Target: DUF3887 domain-containing protein from Mycolicibacterium insubricum: MAVVALLLATMTGCSRHDDSTQPSPDAAQHAVALLDALVRGDTGDVTAEFDSTMRESLSADQLAVSWAGYQSMLGAYQSHGDPTQVARGDLTVVSVPLTMANAPGEFRVTFRPDGTVAGLWLLKAGVPIP
Starting nanobody, numbered sequentially along the chain: QVQLVESGGGPVEAGGSLRLSCAASGRIPSNHALAWFRQAPGKEREFLSVLFWGSGSTSIADSVKGRFTMSRDPAKITVYLQMNGLKPEDTAVYYCAAILLETDDNGFITPVRDDWGQGTQVTVSS

Structure prediction before any mutation:
Amino acid sequence: MAVVALLLATMTGCSRHDDSTQPSPDAAQHAVALLDALVRGDTGDVTAEFDSTMRESLSADQLAVSWAGYQSMLGAYQSHGDPTQVARGDLTVVSVPLTMANAPGEFRVTFRPDGTVAGLWLLKAGVPIP
Amino acid sequence: QVQLVESGGGPVEAGGSLRLSCAASGRIPSNHALAWFRQAPGKEREFLSVLFWGSGSTSIADSVKGRFTMSRDPAKITVYLQMNGLKPEDTAVYYCAAILLETDDNGFITPVRDDWGQGTQVTVSS
């Protein structure tokens, strides 16, 4: 099961003049909180964090089915490892390694500077960050 | 597009059982998931179960595990939700949805469209 995030290359060659924005030091913790909510079945709590593009692309109902499908492919979720993060322009991409019963996975979330979710992915382990 | 019709709802006493049916119009492609949801008045819609049409595998939400089971009859192009041990809090409109999933080699599963039935009312009296 995968959730489509339109990682539009929002070429944020944007003329935004925010000169004070730094990535939240809590982005990794935020991604783990979203994963925990997903694992609990609280998919509305996850989609509430979406930016407007993501909300139009993926409903809480679709996310629930996507998570079920992901586990049918990789086996039941067991645990997660330590998150890592990288910058992509003004976006922060957090990768959370997943231990699944049959094969390893990755929960990947892309955050905007305001903390909203611009992308959410359920991946096999090892998929490069574009 | 998949057209879906739910049936089998109605009044039932607490502790009772119902079997809901969701019949599809025509063939269901293997990349579809069939899911049951419910929505009680004033509450958000709740995922209950899913069956992946290609594999036949199912998953049940923890909130109803042990009481609800999902199955299919491929010849009738129909999925079922067997509901046992019904409680007044199970009172809701129950919906069937067909969700087209695209999966790539990286494990991406993308829900690209969904089709919903009109729902069937279940009312559990105490």
């Amino acid at each position: 099961m995968a959730v489509v995030a339109l990682l539009l290359a929002t070429m944020t060659g944007c003329s935004r003049h925010d000169d004070s924005t730094q990535p939240s030091p809590d982005a990794a913790q935020h991604a783990v909180a979203l994963l925990d909510a997903l694992v609990r079945g609280d998919t509305g709590d996850v989609t509430a964090e979406f930016d407007s593009t993501m909300r139009e692309s993926l409903s809480a109902d679709q996310l629930a089915v996507s998570w079920a499908g992901y586990q049918s492919m990789l086996g039941a979720y067991q645990s997660h490892g330590d998150p890592t993060q990288v910058a992509r322009g003004d976006l922060t991409v957090v990768s959370v390694p997943l231990t699944m019963a049959n094969a390893p996975g990755e929960f990947r979330v892309t955050f905007r500077p305001d903390g909203t979710v611009a992308g959410l992915w359920l991946l096999k382990a090892g998929v490069p960050i574009p | 597009q998949v057209q879906l019709v739910e049936s089998g709802g109605g009044p039932v006493e607490a502790g009772g059982s119902l079997r809901l049916s969701c019949a599809a119009s025509g063939r269901i492609p293997s990349n579809h998931a069939l899911a049951w949801f419910r929505q009680a008045p004033g509450k958000e819609r709740e995922f209950l179960s899913v069956l992946f049409w290609g594999s036949g595998s199912t998953s049940i939400a923890d909130s109803v595990k042990g009481r609800f089971t999902m199955s299919r009859d491929p010849a009738k192009i129909t999925v079922y939700l067997q509901m046992n041990g019904l409680k007044p809090e199970d009172t809701a409109v129950y919906y069937c949805a067909a969700i087209l999933l695209e999966t790539d080699d990286n494990g991406f599963i993308t829900p690209v469209r969904d089709d919903w039935g009109q729902g069937t009312q279940v009312t559990v009296s105490s």

Every structure and every binding outcome described here is computed, and none has been measured in the laboratory.

## Mutant 1: Ile99Thr/Asp105Glu/Pro111Arg

What happens when three CDR3 residues change together? In the baseline, Ile99 sits against the target's Val65, Pro111 rests on its Gln62, and Asp105 has no steady partner.

Prediction: The triple mutant is predicted to impair binding severely, so the baseline stays as it is. No reliable pose emerges, which leaves no new contacts to read. Thr99 is smaller and more polar than Ile, which may suit Val65 poorly, but the three changes cannot be separated.

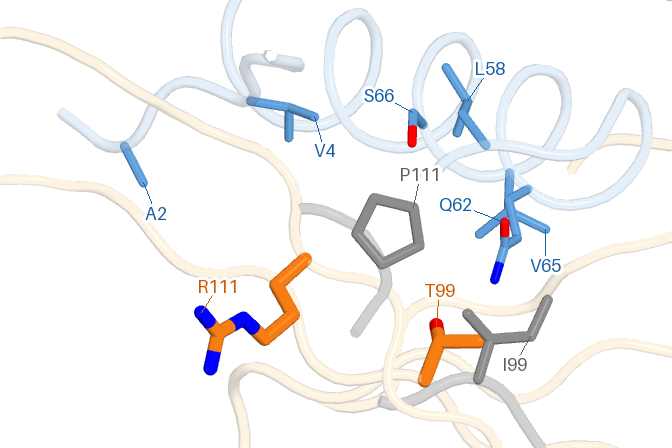
Close-up of Ile99Thr and Pro111Arg, with the old side chains gray, the new ones orange and target residues including Gln62 and Val65 blue. Throughout, dashed lines are the polar contacts of just the one model drawn; the text counts only contacts that most of the models share.

## Mutant 2: Gly107Arg

Can a long, charged side chain find a place at the tip of CDR3? The baseline's Gly107 has only slight contact with the target's Met1 and Ala2.

Prediction: This change is predicted to improve binding, and Arg107 joins the baseline. The new side chain lies against the target's Trp121 and Leu123, while the binder's neighboring Phe108 gains contact with Tyr70, Met73 and Leu74. The likely reason is size: Arg offers a long side chain where Gly has none.

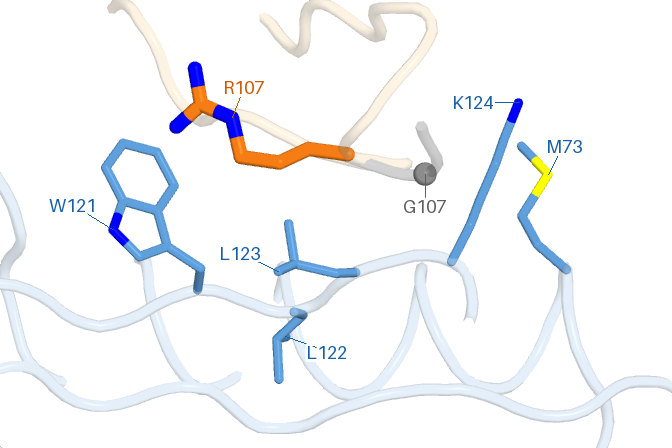
Close-up of Gly107Arg near the target's Met73, Trp121, Leu122, Leu123 and Lys124.

## Mutant 3: Phe52Ile

Does CDR2 need an aromatic ring at position 52, or will a branched aliphatic residue do? Phe52 covers the target's Ala68 and Gly69.

Prediction: The mutant comes out far behind in the prediction, and Phe52 stays. Ile52 keeps only light contact with Gly69 and Ser72. Other binder residues shift: Phe37 reaches Val65, Val50 reaches Ala68, and Ile109 trades Gly69 for Tyr70. These gains do not make up the deficit, perhaps because Ile lacks the broad aromatic ring of Phe.

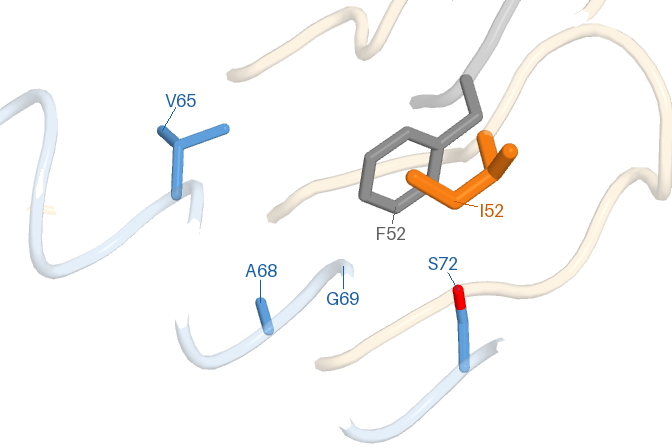
Close-up of Phe52Ile with the target's Val65, Ala68, Gly69 and Ser72.

## Mutant 4: Ser59Tyr

What if a small CDR2 residue becomes a large aromatic one with a hydroxyl group? Ser59 only grazes the target's Ala68.

Prediction: Binding is predicted to stay about level, and the baseline keeps Ser59. Tyr59 does settle against Ala68 and Gln71 and forms a hydrogen bond with Gln71. The contacts do not explain why these additions bring no predicted gain.

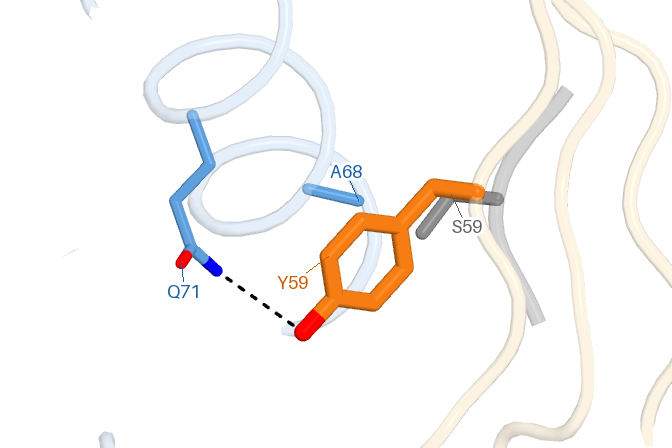
Close-up of Ser59Tyr with the target's Ala68 and Gln71.

## Mutant 5: Ala35Val/Phe52Ala/Asp114Gln

How does the binder respond to changes in CDR1, CDR2 and CDR3 at once? Ala35 lightly touches the target's Val65, Phe52 covers Ala68 and Gly69, and Asp114 makes slight contact with Gln62.

Prediction: The combination is predicted to diminish binding greatly, and none of it is kept. The model settles on no trustworthy pose. Phe52Ala removes a large aromatic side chain, a plausible contributor, though the trio does not isolate it.

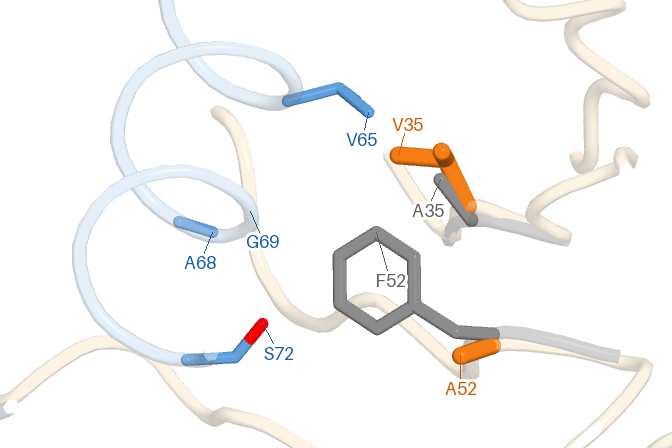
Close-up of Ala35Val and Phe52Ala, the variant laid onto the earlier design's pose, with the target's Val65, Ala68, Gly69 and Ser72.

## Mutant 6: Asp105Trp/Ile109Val/Asp114Glu

Can CDR3 absorb one drastic change and two conservative ones? The backbone of Asp105 hydrogen-bonds to the target's Lys124, Ile109 rests on Ser66 and Gly69, and Asp114 slightly touches Gln62.

Prediction: This mutant is expected to reduce affinity by a large margin, so the baseline is unchanged. Trp105 loses the hydrogen bond and keeps only faint contact with Lys124, and Val109 is left skimming Ser66. Glu114, by contrast, gains a hydrogen bond and closer contact with Gln62. The smaller Val may fill its site less well than Ile, but the blame cannot be divided among the three.

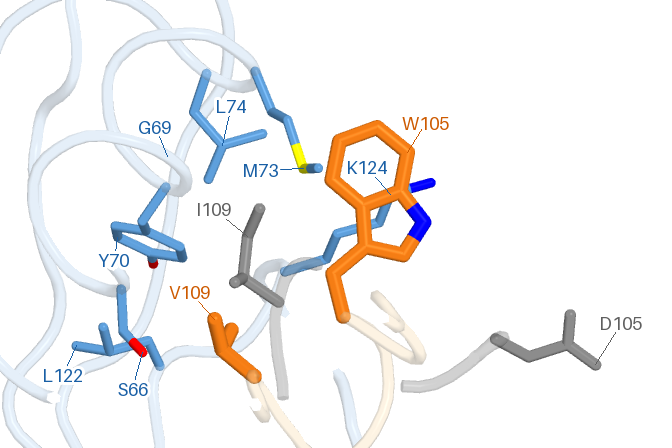
Close-up of Asp105Trp and Ile109Val near target residues including Ser66, Gly69 and Lys124.

## Mutant 7: Ile99Gly/Asp105Met

What does CDR3 lose if Ile99 gives up its side chain while Asp105 gives up its charge? Ile99 lies against the target's Val65, and the backbone of Asp105 hydrogen-bonds to Lys124.

Prediction: The pair is expected to hurt badly, and the baseline holds. With no dependable pose, the new contacts are unknown. Gly99 has no hydrophobic side chain to offer Val65, which may matter, but Asp105Met could also contribute.

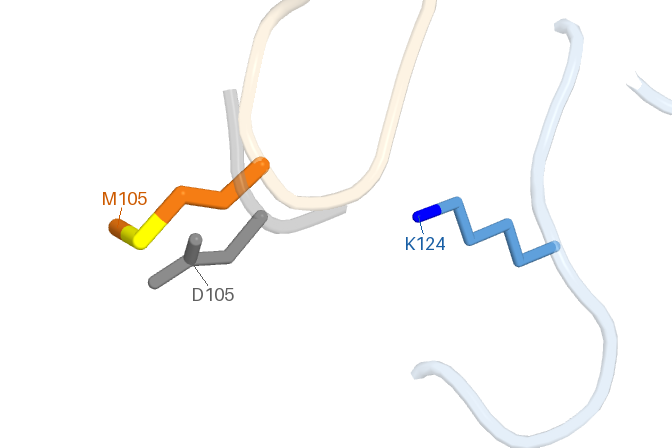
Close-up of Asp105Met with the target's Lys124.

## Mutant 8: Phe52His

Is a smaller, more polar ring acceptable at position 52? Phe52 still covers the target's Ala68 and Gly69.

Prediction: The mutant comes out roughly even with the baseline, which keeps Phe52. The whole pose shifts: His52 now meets Ser72, Phe37 moves from Asp61 to Ala64 and Val65, Arg45 contacts Asp61, and Phe47 leaves Ala64 and Val65. His retains an aromatic ring, which may be why it fares better than Ile at this position.

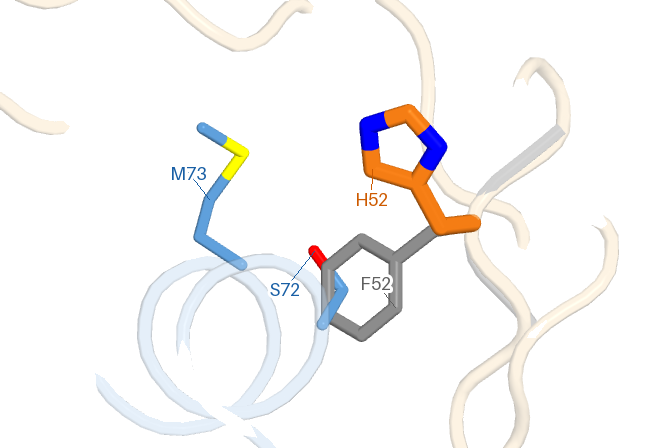
Close-up of Phe52His, the old binder laid onto the new pose, with the target's Ser72 and Met73.

## Mutant 9: Asn106His

Does the identity of the CDR3 side chain facing the target's Val127 matter? Asn106 rests against that residue.

Prediction: Hardly any difference is predicted in binding, and Asn106 remains. His106 touches Val127 just as Asn106 does, so the ring appears to add nothing decisive.

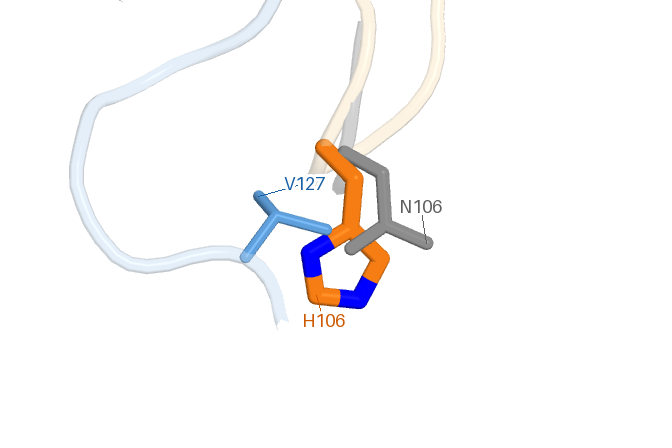
Close-up of Asn106His with the target's Val127.

## Mutant 10: Ala33Asp/Asp105Tyr/Asp114Phe

What if a charge enters CDR1 while two charges leave CDR3? Ala33 grazes the target's Val65, the backbone of Asp105 hydrogen-bonds to Lys124, and Asp114 lightly meets Gln62.

Prediction: The triple mutant is predicted to impair binding severely, and all three changes are dropped. Its pose is too uncertain to interpret. Asp33 would place a negative charge near hydrophobic Val65, a possible penalty, but no single change can be held responsible.

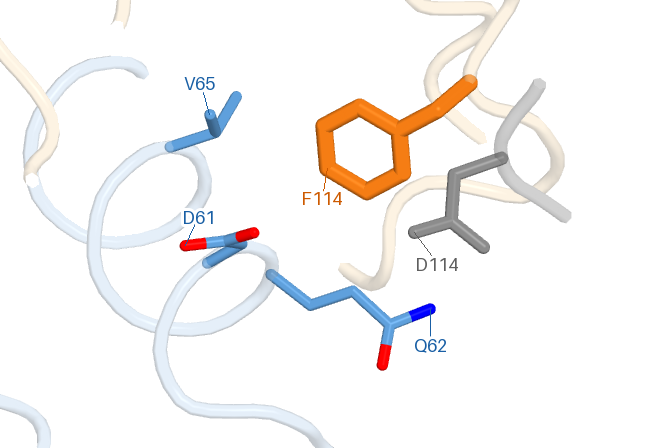
Close-up of Asp114Phe with the target's Asp61, Gln62 and Val65.

## Mutant 11: Phe108Asn

Can a small polar residue replace a large aromatic one in CDR3? Phe108 now touches the target's Tyr70, Met73, Leu74 and Lys124.

Prediction: The change is expected to enhance affinity, and Asn108 enters the baseline. Asn108 sits against Trp121 and Leu123. Nearby, Thr103 gains Met73, while Arg107 gains Met73 and Lys124 but leaves Trp121. Perhaps the smaller side chain gives the loop room to resettle.

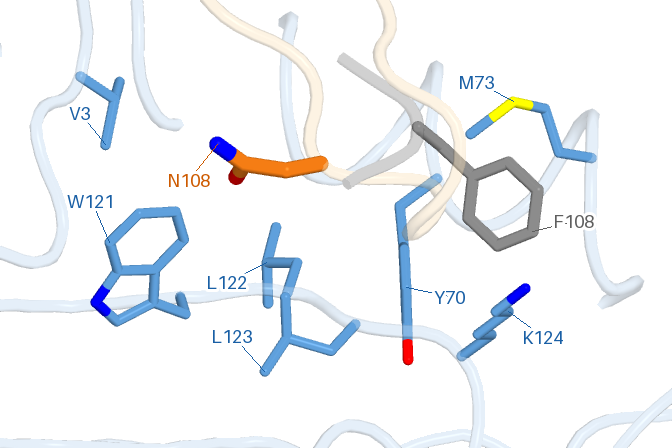
Close-up of Phe108Asn near target residues including Tyr70, Met73, Trp121 and Leu123.

## Mutant 12: Ser59Phe/Arg107Gly

What if CDR2 gains a ring while CDR3 gives up its Arg? Ser59 slightly touches the target's Ala68, and Arg107 lies along Met73, Leu74 and Lys124.

Prediction: Together, these changes are predicted to boost binding, and both are carried forward. Phe59 covers Ala68 and Gln71. Gly107 retains only light contacts, and Ile109 loses Tyr70. Arg107 had come to lie beside Lys124, which is also positively charged, so its removal may cost little here. The pair does not show which change helps.

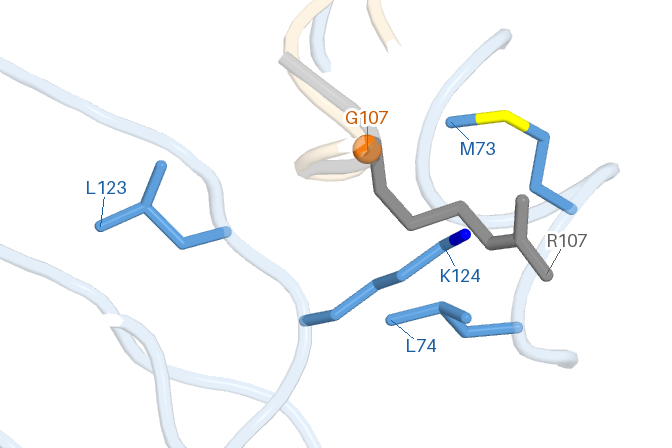
Close-up of Arg107Gly with the target's Met73, Leu74, Leu123 and Lys124.

## Mutant 13: Phe59Tyr/Thr103Leu

Would a hydroxyl on the CDR2 ring and a bulkier CDR3 residue suit the new baseline? Phe59 covers the target's Ala68 and Gln71, and Thr103 rests on Met73.

Prediction: The double mutant comes out far behind in the prediction, so Phe59 and Thr103 remain. Tyr59 keeps both contacts and adds a hydrogen bond to Gln71, whereas Leu103 only brushes Met73. That weaker contact may contribute, but the contacts do not account for so large a drop.

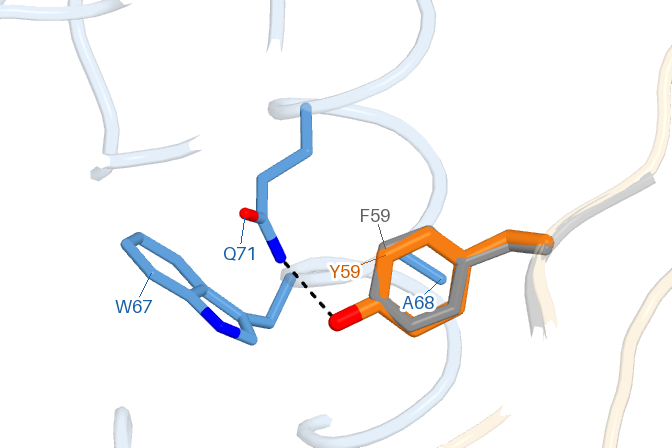
Close-up of Phe59Tyr with the target's Trp67, Ala68 and Gln71.

## Mutant 14: Asn108Asp/Thr110Pro/Asp114Thr

How much can the later part of CDR3 change at once? The side chain of Asn108 hydrogen-bonds to the backbone of the target's Leu122, Thr110 grazes Val4, and Asp114 hydrogen-bonds to Gln62.

Prediction: This combination is predicted to diminish binding sharply, and the baseline is retained. No credible pose is available. Asp108 brings a negative charge in place of a neutral polar group, which may be unwelcome, but the other two changes are equally open to suspicion.

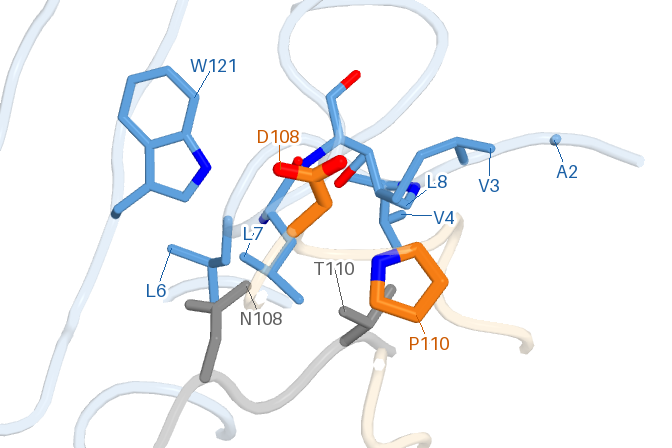
Close-up of Asn108Asp and Thr110Pro, the variant laid onto the earlier design's pose, near target residues including Val4 and Trp121.

## Mutant 15: Asn106Gly/Ile109Thr

Can two CDR3 side chains be trimmed together? Asn106 touches the target's Val127 and shares a backbone-to-backbone hydrogen bond with Lys124, while Ile109 rests on Gly69 and Met73.

Prediction: Little or no change in binding is predicted, and neither change is adopted. Gly106 has no steady partner, Thr109 only skims Val3, Val4 and Ala5, and Phe52 loses Ala68. The contacts thin out, yet the predicted outcome holds; they do not explain why.

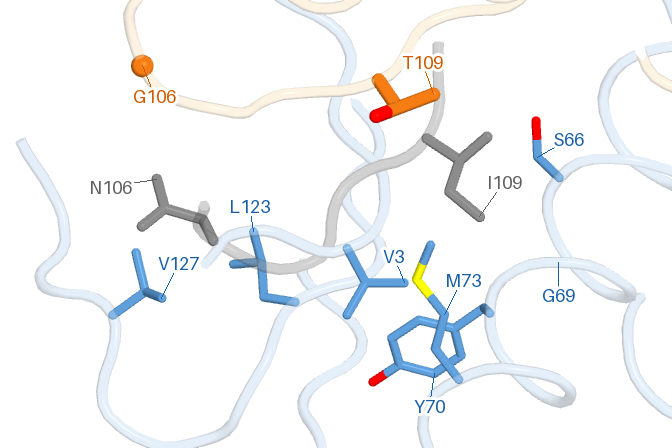
Close-up of Asn106Gly and Ile109Thr near target residues including Gly69, Met73 and Val127.

## Mutant 16: Thr110Trp

Is there room for a very large side chain at position 110 in CDR3? Thr110 makes only slight contact with the target's Val4.

Prediction: The change is expected to hurt, and Thr110 stays. Trp110 does reach Ala5, Leu6 and Trp121, so the setback is not for want of contacts. Its bulk may strain the surrounding arrangement.

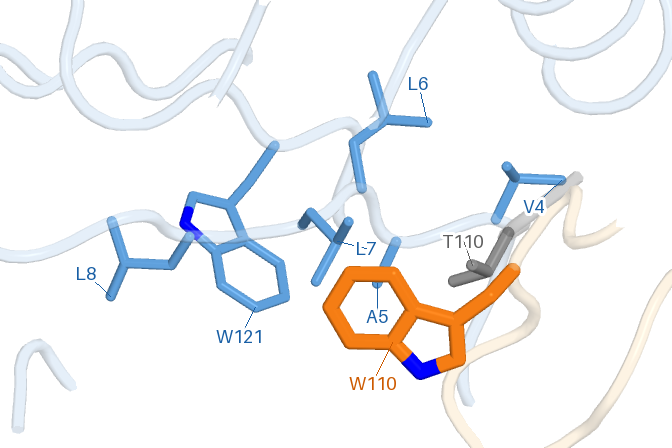
Close-up of Thr110Trp near target residues including Ala5, Leu6 and Trp121.

## Mutant 17: Ile99Phe/Leu100Thr/Pro111Val

What if position 99 gains an aromatic ring while two other CDR3 residues change? Ile99 lies against the target's Val65, Leu100 has no steady partner, and Pro111 touches Leu58 and Gln62.

Prediction: The triple mutant comes out ahead in the prediction, and all three changes join the baseline. Phe99 spans Asp61, Gln62 and Val65. Thr100 still lacks a steady contact, and Val111 keeps Gln62 but not Leu58. Elsewhere, Phe52 gains Ser72 and Phe47 loses Val65. The larger Phe99 plausibly helps by covering more surface, though its effect is not isolated.

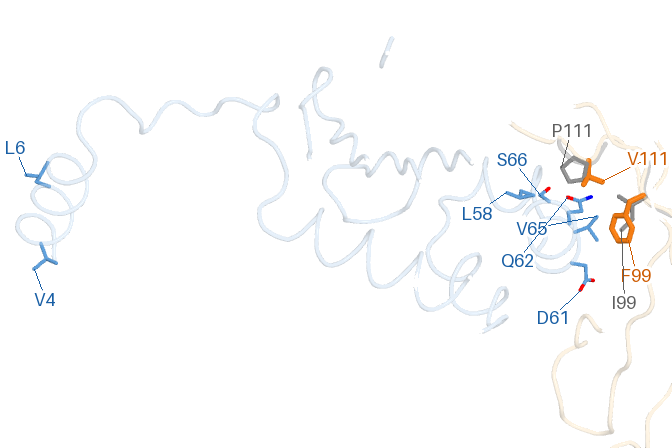
Close-up of Ile99Phe and Pro111Val near target residues including Leu58, Asp61, Gln62 and Val65.

## The overall best design

The best design is the last baseline. It differs from the start by Ser59Phe, Ile99Phe, Leu100Thr, Phe108Asn and Pro111Val, with position 107 back to Gly, and its predicted gain over the start is large.

Final nanobody: QVQLVESGGGPVEAGGSLRLSCAASGRIPSNHALAWFRQAPGKEREFLSVLFWGSGSTFIADSVKGRFTMSRDPAKITVYLQMNGLKPEDTAVYYCAAFTLETDDNGNITVVRDDWGQGTQVTVSS

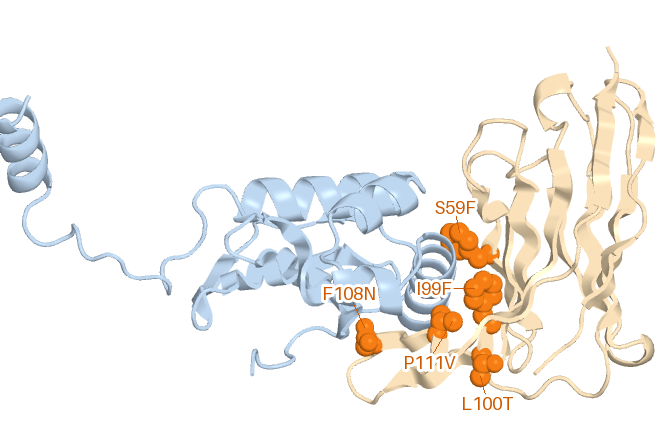
The whole final complex, with the target pale blue, the binder pale orange and the side chains that differ from the start shown as orange spheres.

## What this target wants from a binder

The predictions favor aromatic side chains over the target's helical surface. At position 52, Phe covers Ala68, Gly69 and Ser72; His is tolerated, but Ile is strongly disfavored. Phe59 adds contact with Ala68 and Gln71, although its benefit was seen only alongside Arg107Gly. At position 99, a large hydrophobic residue seems best: Phe appears in an improved combination, Thr and Gly in failing ones.

In CDR3, position 108 favors a small, neutral polar residue. Asn outdoes Phe on its own, and its side chain can hydrogen-bond to the backbone of Leu122. Thr110 should not become Trp. Position 106 is forgiving, and Arg107 helps only in some settings.

Caution is wise at Asp105 and Asp114. Every mutant that changes either one fares far worse, but always with other changes, so their own importance is unproven. The same doubt covers larger or charged residues at Ala33 and Ala35.

The framework was never varied here. Its modelled contacts still argue for keeping Phe37, Phe47 and Trp116, along with Arg45, whose positive charge pairs with the target's Asp61. Above all, added contacts alone are a poor guide: Tyr59 and Trp110 both gain them without any predicted benefit.